A glutamine on one helix of the target, dynein light chain from Steinernema, lay at the centre of this site, with a hydrophobic patch and the N-terminal strand on one side and acidic residues on the other. Every structure was computed, and each change in binding reflects how a structure prediction model rated that variant's interface, not a measurement.

Target sequence: MADAHMSIVKSTLTPTQKSFAIQCASESLEMYANNKSQLYKRIAREFNDKFGSGWQCCSDSDVECDEAICLKMDSTNIVIFKRKK

Starting nanobody, numbered sequentially rather than by an antibody scheme: EVQLQASGGGLVQAGGSLRLSCAASRSLSDLLILGWYRQAPGKQRELVASIFSDGVLNYPDSVKGRFAISRDNAENTVYLQMNSLKPEDTAVYYCNTFDREVRQFWGQGTQVTVSS

The nanobody's CDR2 covered target T16 to F20, its framework reached target Q23, E27 and E30, and its CDR3 ran along the target's N-terminal strand.

The first mutant was S50R/V102T/R103D. Binder S50 had hydrogen-bonded to target Q23, V102 had paired its backbone with target M6 while packing against M6, I8 and I22, and R103 had rested on target H5. Predicted affinity was far lower, and no reliable pose emerged. Crowding at Q23 or a hydroxyl in the hydrophobic patch could have been responsible.

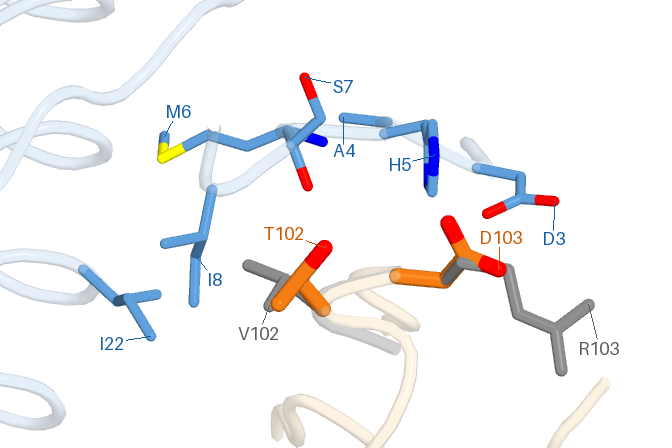
V102T and R103D overlaid on the earlier pose near target H5, M6, I8 and I22, with old side chains gray, new ones orange and target residues blue. In every panel, a dashed line is a polar contact in that particular model; a bond that most other predictions lack is treated as absent in the text.

I33E/F52Y/N58Q altered binder I33, which lay against target S19, I22 and Q23; F52, which covered target T16, S19 and F20; and N58, hydrogen-bonded to target K50. It was far inferior by the score and could not be placed with confidence. Burying a carboxylate beside I22 was one plausible cost.

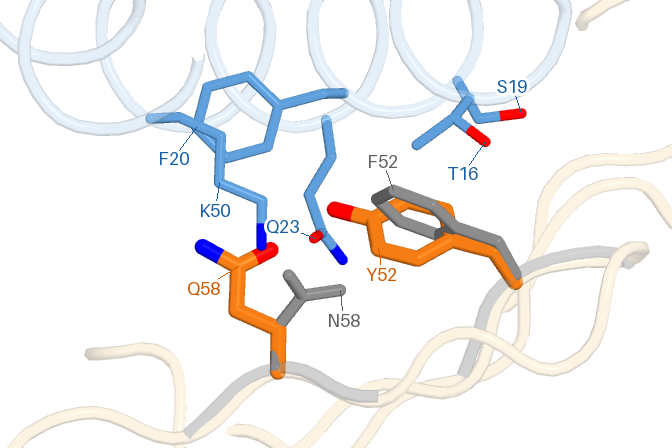
F52Y and N58Q overlaid on the earlier pose near target T16, F20 and K50.

In V56Y/E101D, the outgoing valine had packed against target T16, and the glutamate had only grazed target H5 and M6. The pair was predicted to improve binding and became the running best. Y56 stayed on T16, perhaps covering it more fully, while D101 merely brushed M6. Binder Y37 gained a hydrogen bond to target Q23 and N58 reached target F20, although V102 lost its backbone bond.

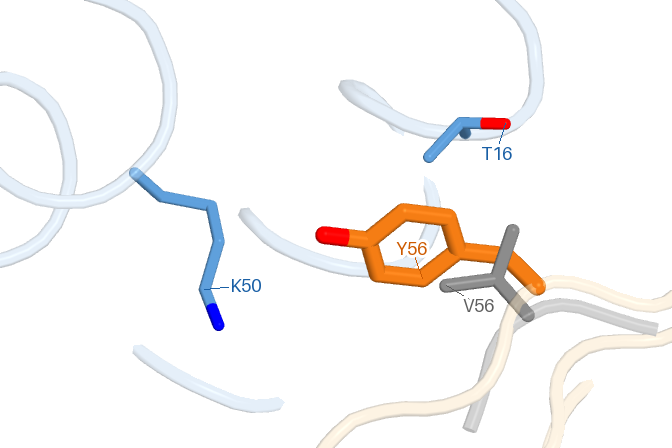
V56Y beside target T16 and K50.

I33T/F98D replaced two binder residues that shared target I22, with F98 also touching target S26. It was computed to be highly unfavorable, with no dependable pose. Polar groups probably made a poor cover for the isoleucine.

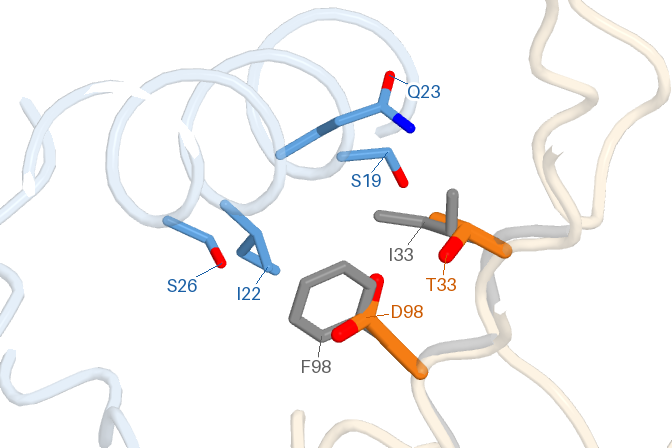
F98D and I33T overlaid on the earlier pose near target S19, I22, Q23 and S26.

Y56L/R103K changed the binder side chains resting on target T16 and H5, respectively. Predicted affinity was much lower. Both replacements kept those partners, but the recently gained contacts of Y37 and N58 vanished, as did binder D54's bond to the T16 backbone. The aromatic ring may have helped seat CDR2, though the lysine could also have been at fault.

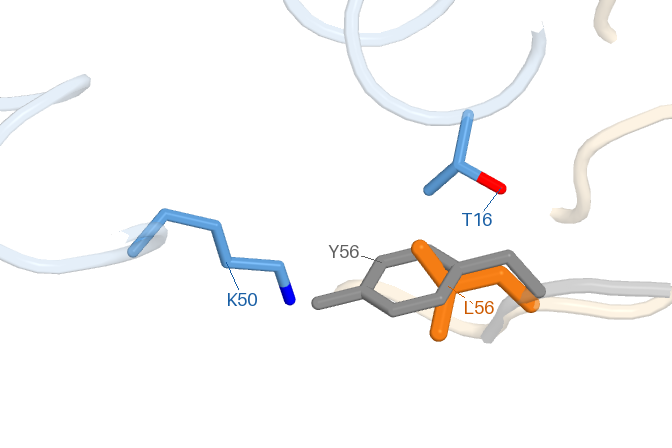
Y56L beside target T16 and K50.

F52L/Y56W/V102Y changed both CDR2 rings on target T16 and the valine against target M6, I8 and I22. The combination was predicted to impair binding severely. Y102 added a hydrogen bond to target K18, W56 reached target F51, and other bonds formed elsewhere. However, L52 no longer touched T16 and binder Y37 released target Q23, losses that may have outweighed the additions.

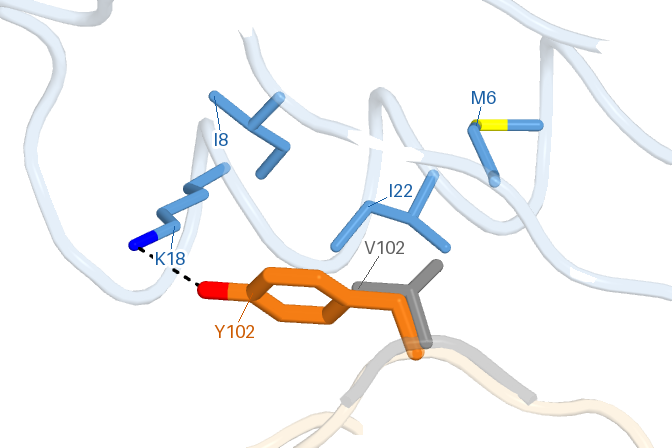
V102Y among target M6, I8, K18 and I22.

D54E/Y56W/V102L revisited two of those positions and changed binder D54, which had touched target T16 and hydrogen-bonded to its backbone and side chain. It was predicted to be harmless but no help, so the running best stood. E54 kept both bonds, W56 spread onto target F20, and L102 retained the hydrophobic patch while adding target S7. Each apparently preserved the chemistry of its predecessor.

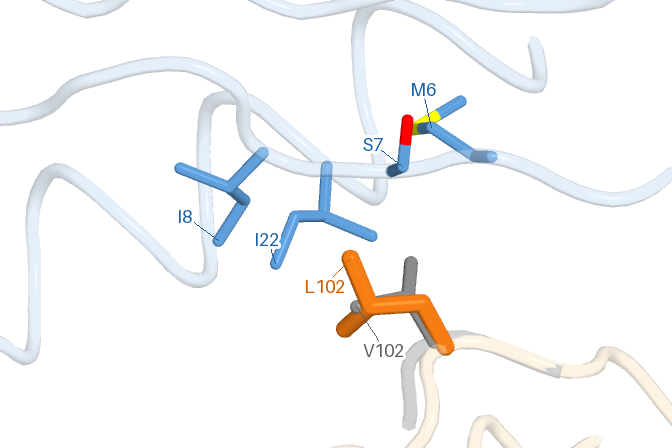
V102L among target M6, S7, I8 and I22.

In S53E/R100D/Q104I, only binder Q104 had held a steady contact, a hydrogen bond to target S26. The mutant was superior by the score and became the running best. I104 packed against target A4 and made backbone bonds to D3 and A4, while binder V102 regained its bond to target M6. Isoleucine favors extended strands, which may have helped this pairing. E53 and D100 made no lasting contact, but their contribution could not be separated.

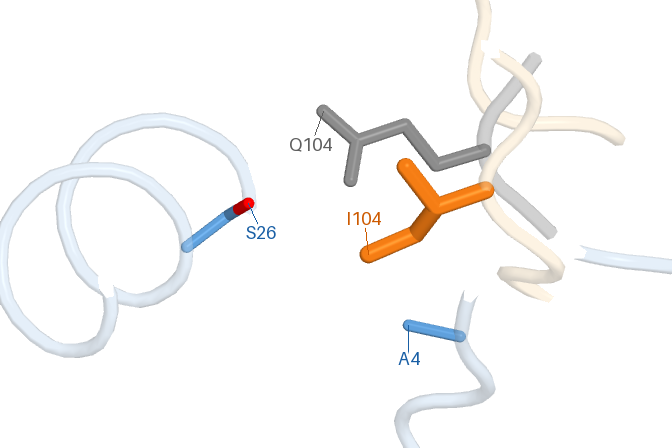
Q104I beside target A4 and S26.

F52L/N58S/F98Y changed binder F52 on target T16, S19 and F20, N58 on target F20 and K50, and F98 on target I22 and S26. It was predicted to be very harmful. L52 again left T16, S58 bonded to target E27 instead, and Y98 lost S26. Binder Y37 gave up its hold on both Q23 and E27, suggesting that the framework had shifted on the helix.

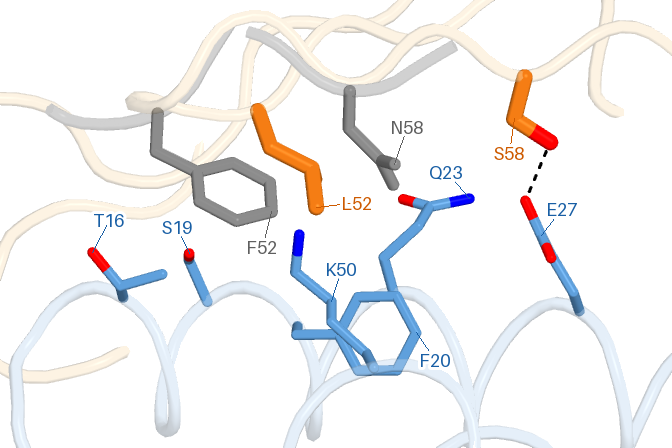
F52L and N58S near target T16, F20, Q23, E27 and K50.

I33V/D54L/F105V involved the binder's contact with target S19, I22 and Q23, its hydrogen bonds to target T16, and the ring of F105 against target M1 and A2. Predicted affinity was far lower, and the placement was uncertain. Leucine could not supply those bonds, and the smaller valines probably left gaps.

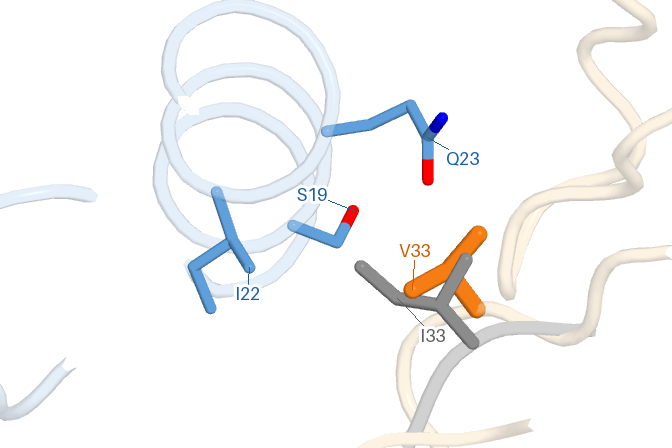
I33V overlaid on the earlier pose near target S19, I22 and Q23.

S50D/D54E/F105Y altered the binder's links to target Q23, T16 and the first two residues, respectively. It was far inferior by the score and yielded no trustworthy pose. Because E54 had been tolerated in another combination, the new charge near Q23 or the tyrosine was the likelier cause.

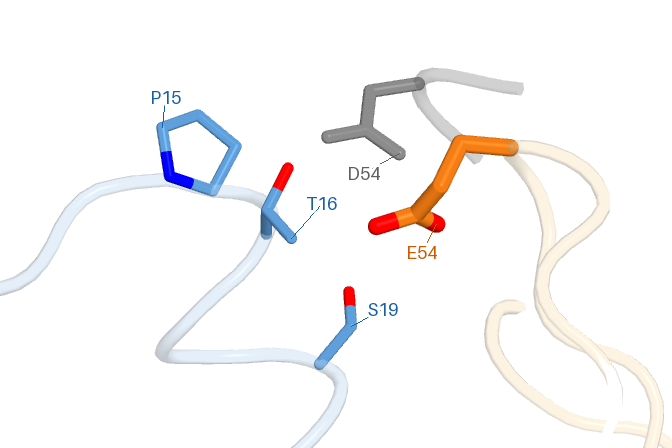
D54E overlaid on the earlier pose near target P15, T16 and S19.

V102Q/R103S replaced the valine on target M6, I8 and I22 and the arginine that now lay against target A2 and H5. It was computed to be strongly unfavorable, and the model found no convincing arrangement. An amide presumably suited the hydrophobic patch poorly, and serine offered little surface to H5.

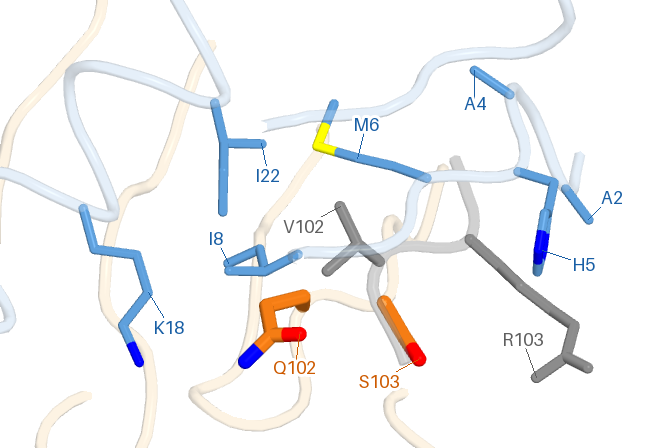
V102Q and R103S overlaid on the earlier pose near target A2, H5, M6, I8 and I22.

V102W/F105W enlarged that same valine and the ring on target M1 and A2. Predicted affinity was much lower. W105 kept its partners, and W102 kept its backbone bond but stopped packing against M6. Binder I33 also lost target I22, so the indole may have been too bulky for the patch.

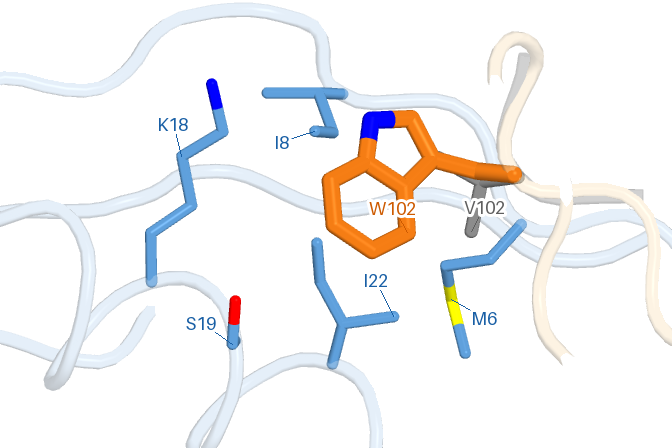
V102W among target M6, I8, K18 and I22.

D101P/F105Y changed binder D101, whose backbone had come to hydrogen-bond with target H5, along with the ring on M1 and A2. It was predicted to impair binding greatly. P101 made no steady contact, and Y105 held only A2. Proline lacks a backbone NH and restricts the chain, either of which might have disturbed the loop.

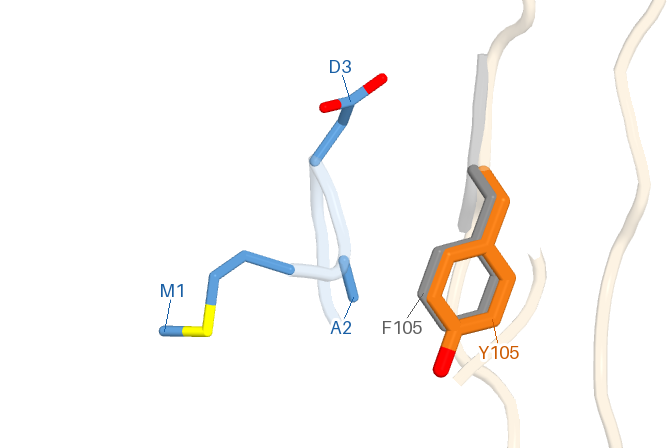
F105Y beside target M1, A2 and D3.

L32I/I33M/F98M changed binder L32, which had only skimmed target S19 and I22, and the two residues packed over I22. It was far inferior by the score, without a credible pose. All three stayed hydrophobic, so shape probably mattered as well as greasiness.

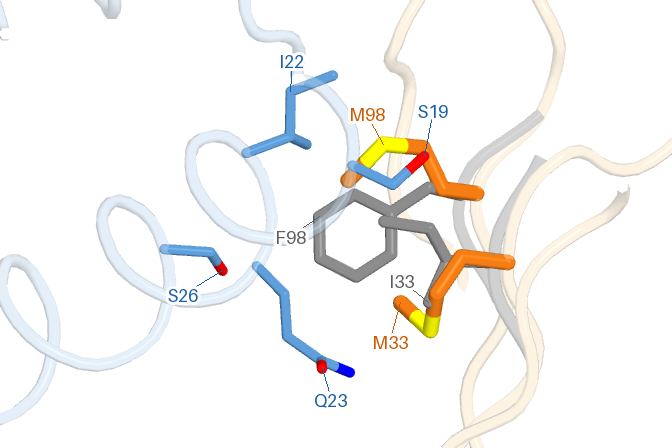
F98M and I33M overlaid on the earlier pose near target S19, I22, Q23 and S26.

D101T/F105I again replaced the binder residues bonded to target H5 and packed against M1 and A2. Predicted affinity was lower. T101 only grazed H5 and M6, I105 had no stable partner, and binder I104 and W106 lost their backbone bonds to target D3. The end of the strand pairing seemed to have frayed.

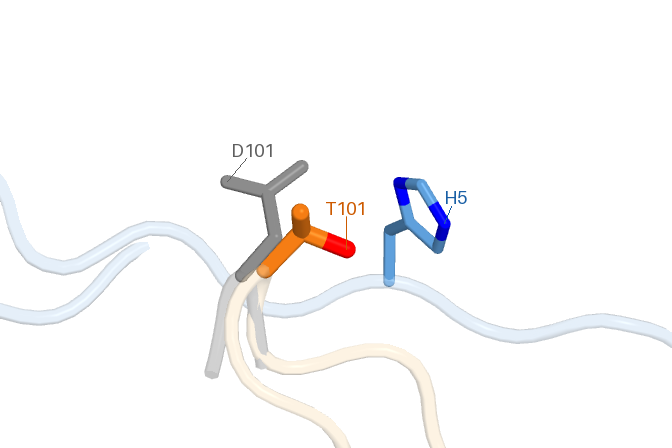
D101T beside target H5.

The best design overall carried S53E/V56Y/R100D/D101 substitutions together with Q104I, the aspartate at 101 coming from E101D. It was far superior to the start by the score, and its interface was predicted with confidence.

Final sequence: EVQLQASGGGLVQAGGSLRLSCAASRSLSDLLILGWYRQAPGKQRELVASIFEDGYLNYPDSVKGRFAISRDNAENTVYLQMNSLKPEDTAVYYCNTFDDDVRIFWGQGTQVTVSS

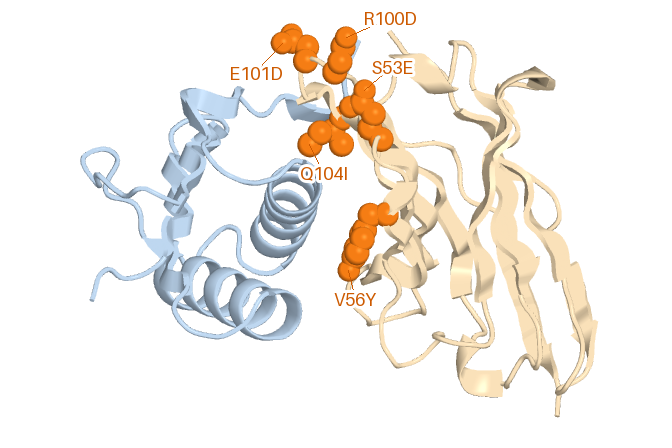
The final complex, with the target pale blue, the binder pale orange and side chains that differ from the start as orange spheres.

The predictions favored a CDR3 paired backbone to backbone with target D3, A4 and M6, with isoleucine at binder 104, arginine at 103 and phenylalanine at 105. The target's M6, I8 and I22 patch suited a modest aliphatic residue at 102, either valine or leucine, with binder I33 and F98 also covering I22. Around target T16 and F20, the model preferred F52, an acidic residue at 54 and an aromatic ring at 56. Binder S50 and Y37 supplied neutral hydrogen bonds to target Q23, while N58 met target K50 and R45 paired with target E30.

The predictions argued against polar or very large side chains at 102, and against replacing binder I33, S50, F52, F98, R103 or F105, even conservatively. Every mutant tested several mutations together, so these preferences remained inferences about individual positions.